# Shaping a helical minibinder against a WapI family immunity protein

A tryptophan on a short helix was the most distinctive residue of the site addressed on the target, a WapI family immunity protein from Leptolyngbya sp. PL-A3. The binder was a helical miniprotein of 77 residues. All structures and binding effects described here came from computation rather than measurement.

Target sequence: MASFRISGDDSEYLSVKVAGRSHAAQDYWDGNWLNADIEIDAGAFRGRYGAYLRAEELLSFRDAITRLYSFDSKEARFETMERQLSINIAGDSLGHFTAKCEAVDQAGIGNRLSFSLSFDQTEIPAMLKGLDAIVREYPVIGKPDI

Starting binder sequence: MSKKAKEVAAILEAALENFAENLGNRAKSEEEAVEAVEEFIEYMRYKAKNLPEEEKDKILEEREKKLEEILEEFKKQ

Backbone model:
Amino acid sequence: MASFRISGDDSEYLSVKVAGRSHAAQDYWDGNWLNADIEIDAGAFRGRYGAYLRAEELLSFRDAITRLYSFDSKEARFETMERQLSINIAGDSLGHFTAKCEAVDQAGIGNRLSFSLSFDQTEIPAMLKGLDAIVREYPVIGKPDI
Amino acid sequence: MSKKAKEVAAILEAALENFAENLGNRAKSEEEAVEAVEEFIEYMRYKAKNLPEEEKDKILEEREKKLEEILEEFKKQ
Repeated sequence: MASFRISGDDSEYLSVKVAGRSHAAQDYWDGNWLNADIEIDAGAFRGRYGAYLRAEELLSFRDAITRLYSFDSKEARFETMERQLSINIAGDSLGHFTAKCEAVDQAGIGNRLSFSLSFDQTEIPAMLKGLDAIVREYPVIGKPDI
Repeated sequence: MSKKAKEVAAILEAALENFAENLGNRAKSEEEAVEAVEEFIEYMRYKAKNLPEEEKDKILEEREKKLEEILEEFKKQ
């Protein structure tokens, strides 16, 4: 099961595991929905929920993390289209990073959890390895019709 | 509105809020903002495709008005 994890200080983490494509169809809208299992351990708060992600969102995040790691950007953003997971990683000039995260357990009507993870640049290669595996297994299919 | 239409509307409202909050980071010109809005309209039509036409039209009309406001606000920046 392809996955990425943000491992923070104090054994805190956010884990995104992709279970598969949601639909058999090969068009842009049906074909790029992914079923994901989100797991959070952040201080006193622990949770697991299912989310629907887009393949293009994970590709965009992999590219953003690459630019963050090479100091070509100061931040990397991941936003799911239906707002079930938001990750904004910002770096300081000292090699430290904070991921500000929001999780929503049900699109449109769910409970919202906001939390932060702190880590340093040594955690980024493992993140990229996980994201690379996801984008290899679940490439973007087709294009929007615009 | 039916239960299915209310569920779709709730999801589209969350997606629209996410779109609005991130448009300034995604689009670097008015042309890119117009393209992003057009793609989002395509997404809404996809998400509502299995609703009866009357409910689909109502849901889309409400959100398209909001998208026009979002695009107009983007142009002021």

That tryptophan, the target's Trp29, lay against the binder's second helix, while the first helix ran along the target's Glu79 to Arg83 segment and Ala107 to Ile109 loop. Each design made substitutions in the best binder so far, termed the template, and was compared with it.

## Around Trp29 and Arg83

The first design changed glutamate 17 to aspartate and tyrosine 43 to glutamate, and ranked far lower, with no reliable binding mode. Glu17 had formed a salt bridge with the target's Arg83. Tyr43 had rested against the target's Trp29, Trp33, Met81 and Glu82, hydrogen bonding to the last. Replacing its ring with an acid probably sacrificed packing and repelled Glu82.

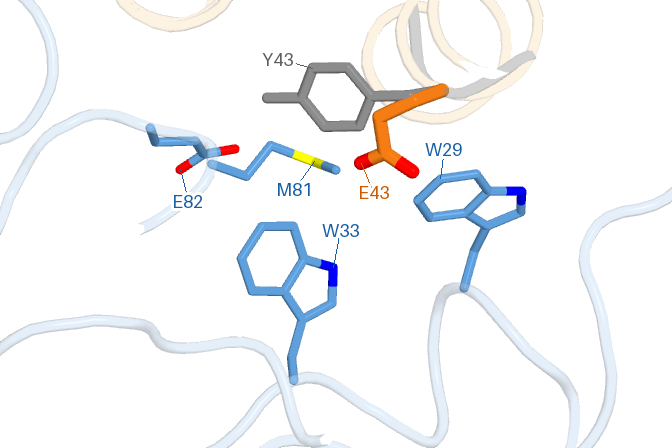
Tyrosine 43 to glutamate, overlaid near target Trp29, Trp33, Met81 and Glu82, with the old side chain gray, the new orange and target residues blue. Only one of the repeated predictions is pictured each time, with dashes for its possible hydrogen bonds; the text goes by what most predictions agree on, which may be fewer bonds.

With glutamate 21 to aspartate and glutamate 42 to glutamine, computed binding went up, and this design became the template. Asp21 preserved a salt bridge to the target's Arg83. Gln42 lost a hydrogen bond to target Trp29 and contact with Pro144, but still packed against Trp29 and Asp145 and bonded to the latter's backbone. Removing negative charge beside Asp145 may have helped, although neither substitution was tested alone.

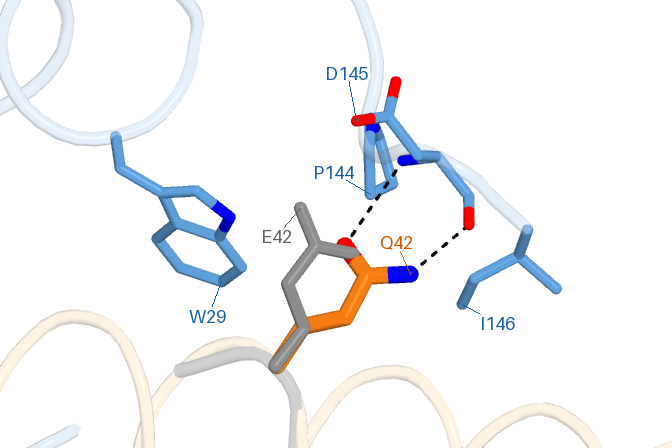
Glutamate 42 to glutamine, beside target Trp29 and Pro144 to Ile146.

Changing asparagine 25 to glutamine and lysine 47 to arginine lowered computed binding. Gln25 added a hydrogen bond to the target's Arg77, and Arg47 kept the salt bridge to Glu82. However, binder Glu17 lost its bridge to Arg83, and binder Asn18 exchanged a backbone partner, Thr80, for Arg83. These indirect changes may have outweighed the local gain.

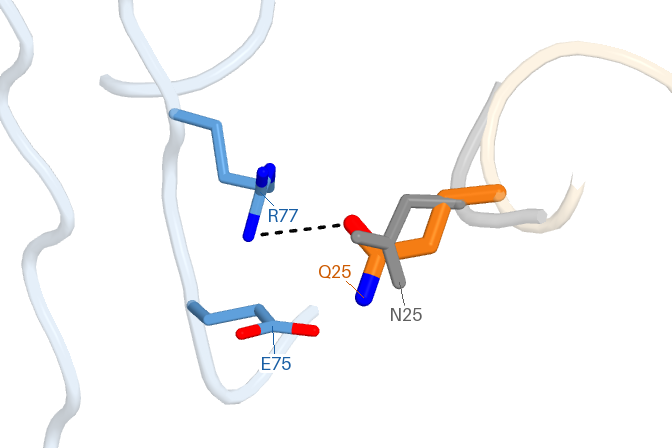
Asparagine 25 to glutamine, near target Glu75 and Arg77.

Isoleucine 11 to threonine with tyrosine 43 to methionine ranked much lower, and the binder could not be placed with confidence. Ile11 had packed against the target's Glu82 and Ala107. Threonine offers less nonpolar surface, and methionine lacks tyrosine's ring and hydroxyl, so support around Glu82 plausibly weakened from both helices.

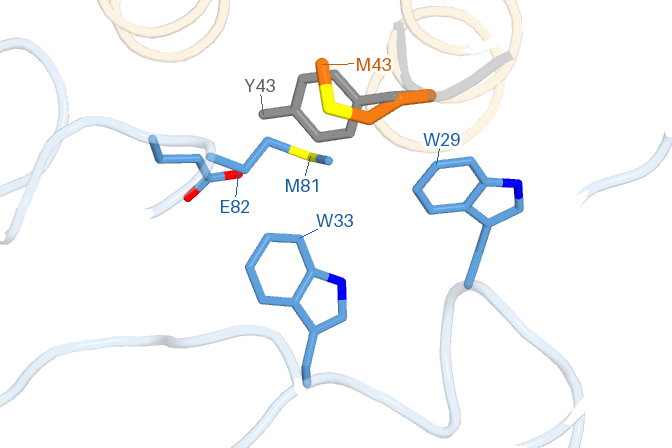
Tyrosine 43 to methionine, overlaid near target Trp29, Trp33, Met81 and Glu82.

A design carrying glutamate 17 to tryptophan and tyrosine 46 to tryptophan was predicted to bind far more weakly, without a dependable pose. Tyr46 had packed against the target's Trp29, Asp30 and Trp33, hydrogen bonding to the latter two. A larger ring may not have fitted there, and Trp17 could not form a salt bridge.

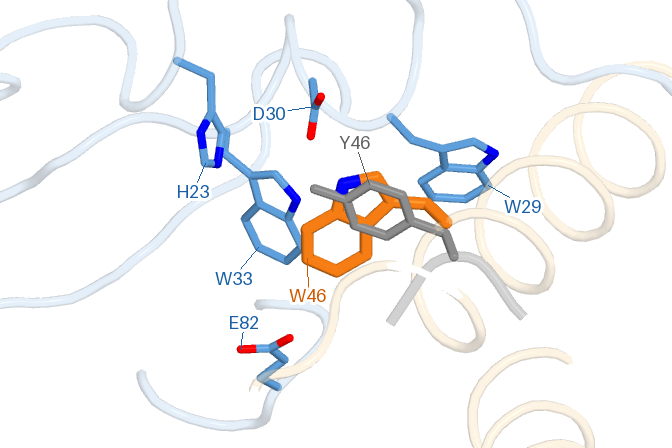
Tyrosine 46 to tryptophan, overlaid near target Trp29, Asp30 and Trp33.

## Along the Glu79 to Arg83 segment

Introducing isoleucine 11 to lysine and asparagine 18 to lysine sharply reduced computed binding and left the complex uncertain. Asn18 had bonded to the backbone of the target's Thr80 and lain against Arg83. Lysine there might repel that arginine, while Lys11 put a charge where a nonpolar side chain had packed.

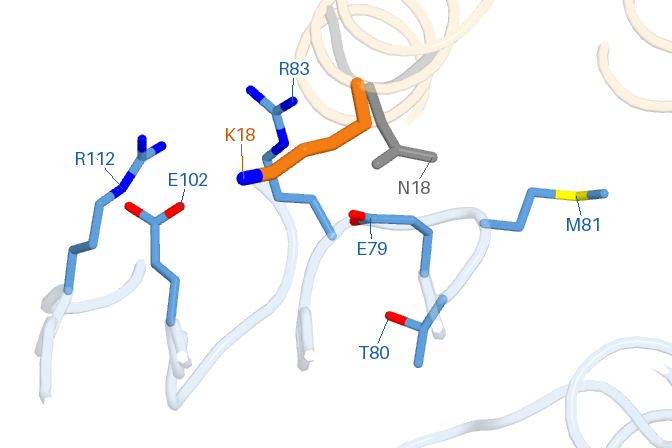
Asparagine 18 to lysine, overlaid near target Glu79, Thr80 and Arg83.

Asparagine 18 to aspartate, paired with lysine 49 to arginine, also ranked far lower and gave no trustworthy pose. Lys49 had only grazed the target's Asp30 in this template, making position 18 the likelier cause. Aspartate resembles asparagine in shape but lacks its hydrogen bond donor, which the Thr80 backbone may have required.

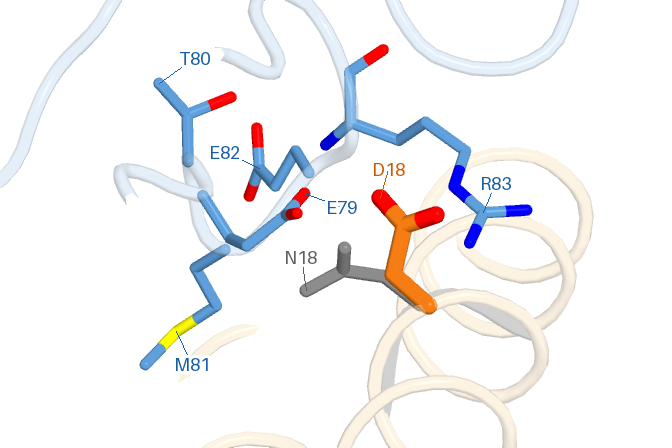
Asparagine 18 to aspartate, overlaid near target Glu79 to Arg83.

After asparagine 22 to tyrosine and glutamine 42 to tyrosine, computed binding fell steeply and no convincing arrangement emerged. Asn22 had lain against the target's Glu79, and Gln42 against Trp29 and Asp145. Either ring may have been too bulky for the space an amide had occupied.

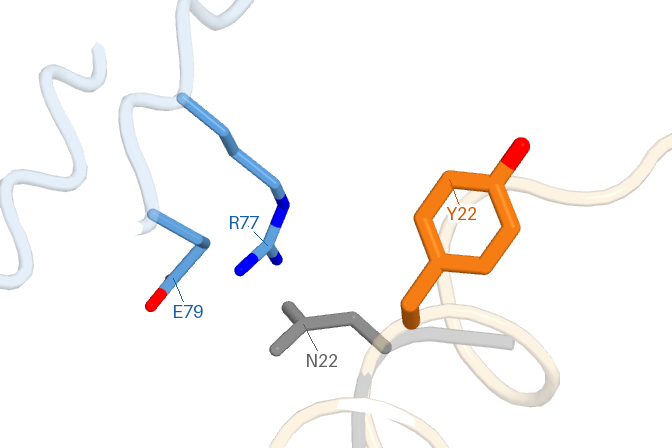
Asparagine 22 to tyrosine, overlaid near target Arg77 and Glu79.

Alanine 10 to tyrosine with alanine 15 to valine was predicted to bind much more weakly. Tyr10 met the target's Ile109 instead of Gly108, and Val15 pressed on Glu82, which alanine had scarcely reached. Meanwhile, the binder's Ile11, Glu17 and Asn18 lost their links to Glu82, Arg83 and Thr80, respectively, suggesting that added bulk displaced the first helix.

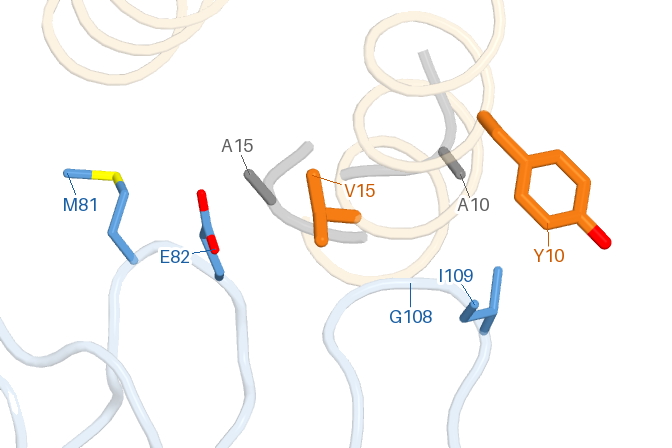
Alanine 10 to tyrosine and alanine 15 to valine, near target Met81, Glu82, Gly108 and Ile109.

## The aromatic patch at Trp29 and Trp33

Combining glutamine 42 to histidine with tyrosine 46 to leucine gave a lower rank. His42 touched the target's Trp29 but no longer Asp145. Leu46 packed against His23 and Asp30, giving up both tryptophans and tyrosine's hydrogen bonds. Contacts also shifted elsewhere in the binder, with gains at Asn18 and Val34 and losses at Ala10, Asn22 and Asn25.

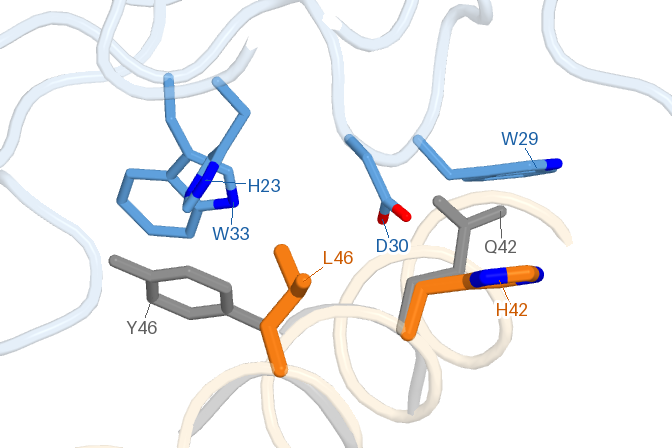
Tyrosine 46 to leucine and glutamine 42 to histidine, with target His23, Trp29, Asp30 and Trp33.

Tyrosine 43 to phenylalanine together with tyrosine 46 to phenylalanine ranked far lower, with no credible pose. Only the hydroxyls were removed, implying that hydrogen bonding to the target's Glu82, Asp30 or Trp33 mattered beyond ring packing. The two tyrosines' contributions could not be separated.

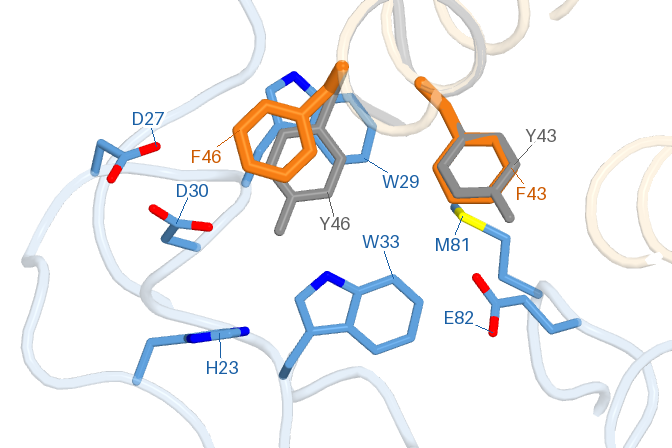
Both tyrosine to phenylalanine substitutions, overlaid near target Trp29, Asp30, Trp33 and Glu82.

## Arg83 and the flanking loops

Computed binding dropped greatly with glutamate 17 to arginine and glutamate 35 to asparagine. Position 35 merely brushed the target's Ile146 before and after. Arg17, however, replaced the salt bridge to target Arg83 with neighbouring positive charges, the more probable explanation.

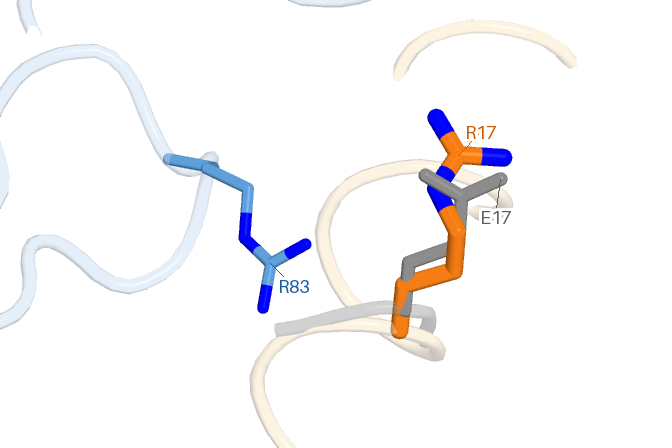
Glutamate 17 to arginine, beside target Arg83.

The design with alanine 10 to leucine and glutamate 17 to leucine ranked much lower, its placement unresolved. Leu17 could not pair with the target's Arg83, and Leu10, like tyrosine earlier, may have crowded the close approach to Gly108.

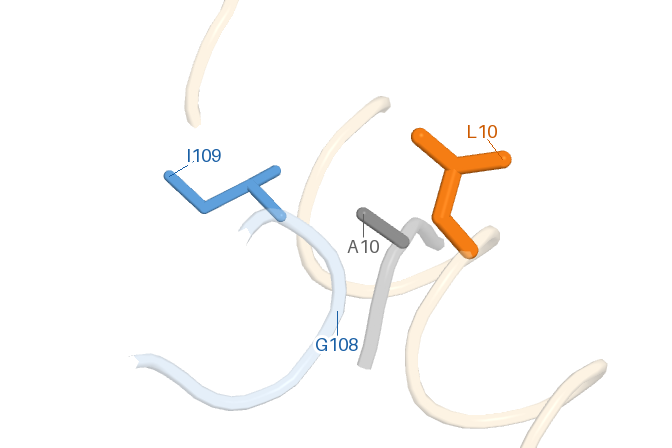
Alanine 10 to leucine, overlaid near target Gly108 and Ile109.

Glutamate 7 to leucine with glutamate 39 to leucine was predicted to bind more tightly and became the template. Glu7 had made no persistent contact, whereas Leu7 packed against the target's Ile109. Leu39 gave up a hydrogen bond to target Tyr28, retained packing with Trp29, Pro144 and Ile146, and removed a negative charge near Glu56. Both leucines appeared suited to their nonpolar neighbours, though their effects were not isolated.

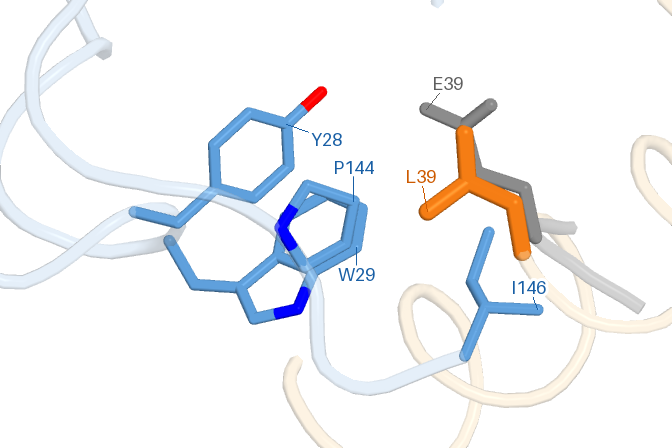
Glutamate 39 to leucine, among target Tyr28, Trp29, Pro144 and Ile146.

Glutamate 17 to valine and leucine 39 to phenylalanine sent computed binding far down, leaving no well-defined complex. In this template, Glu17 had contacted the target's Arg83 through a backbone hydrogen bond. Valine, which favors helices less, may have disturbed it, or phenylalanine may have overfilled the space beside Trp29.

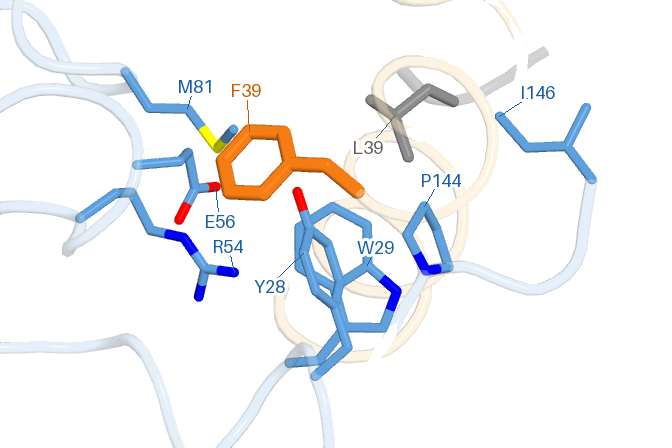
Leucine 39 to phenylalanine, overlaid near target Trp29, Pro144 and Ile146.

## Near Arg77 and Asp30

Asparagine 25 to arginine with valine 37 to alanine ranked about level with the template, which was retained. Asn25 had hardly reached the target's Arg77. Arg25 packed against it, perhaps offsetting the repulsion between their charges. Position 37 had no consistent target contact in either form.

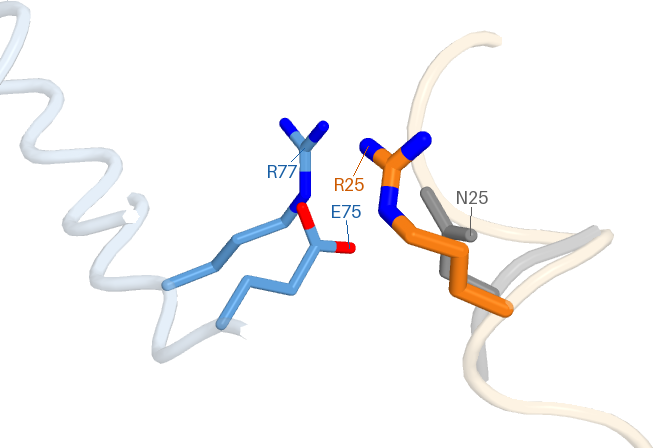
Asparagine 25 to arginine, near target Glu75 and Arg77.

Tyrosine 46 to histidine and arginine 63 to lysine left computed binding essentially unchanged and were not adopted. His46 lost the target's Trp33 but kept packing with Trp29 and Asp30 and a hydrogen bond to Asp30, suggesting that a modest polar ring sufficed. Position 63, on the third helix, had no lasting target contact.

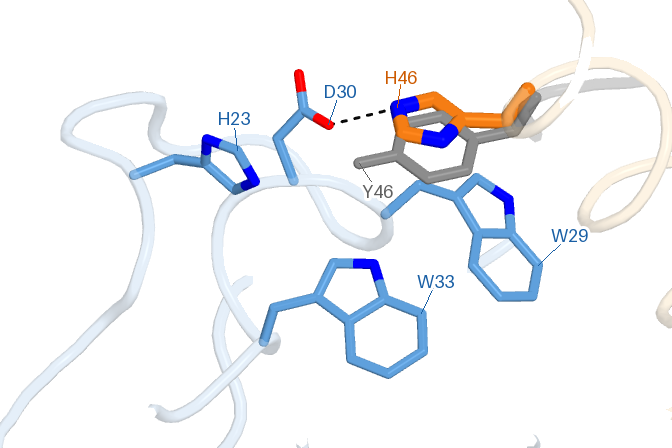
Tyrosine 46 to histidine, near target His23, Trp29, Asp30 and Trp33.

Asparagine 25 to arginine, now with lysine 58 to glutamate, again ranked much like the template and did not replace it. Arg25 once more lay against the target's Arg77 despite their like charges, while position 58 stayed clear of the interface.

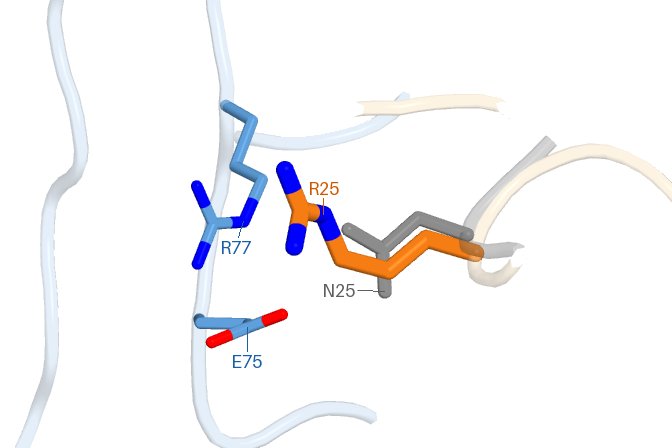
Asparagine 25 to arginine, beside target Glu75 and Arg77.

## The interface as a whole

The best design carried glutamate 7 to leucine, glutamate 21 to aspartate, glutamate 39 to leucine and glutamate 42 to glutamine. It ranked higher than the starting binder, and its interface was predicted with confidence.

Final binder sequence: MSKKAKLVAAILEAALENFADNLGNRAKSEEEAVEAVELFIQYMRYKAKNLPEEEKDKILEEREKKLEEILEEFKKQ

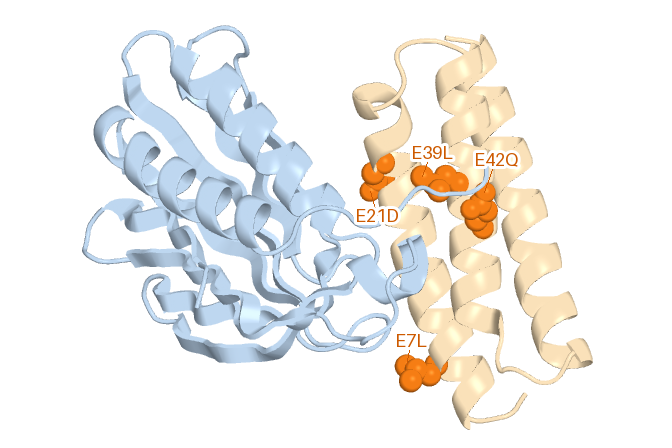
The final complex, with the target pale blue, the binder pale orange and substituted side chains as orange spheres.

On the binder's second helix, the predictions favored polar rings against the target's tryptophans: tyrosine at 43, bonding to Glu82, and tyrosine or histidine at 46, bonding to Asp30. Around these, they favored leucine at 39, glutamine at 42 and lysine at 47, paired with target Glu82.

On the first helix, they favored leucine at 7 and isoleucine at 11 against the target's Ala107 to Ile109 loop, small residues at 10 and 15, asparagine at 18 for the Thr80 backbone, and Glu17 and Asp21 facing Arg83. Position 25 tolerated arginine. Because substitutions came in pairs, individual preferences remained inferences, but the predictions argued against positive charge at 17 or 18, removal of both tyrosine hydroxyls, and added bulk where the helices already lay close to the target.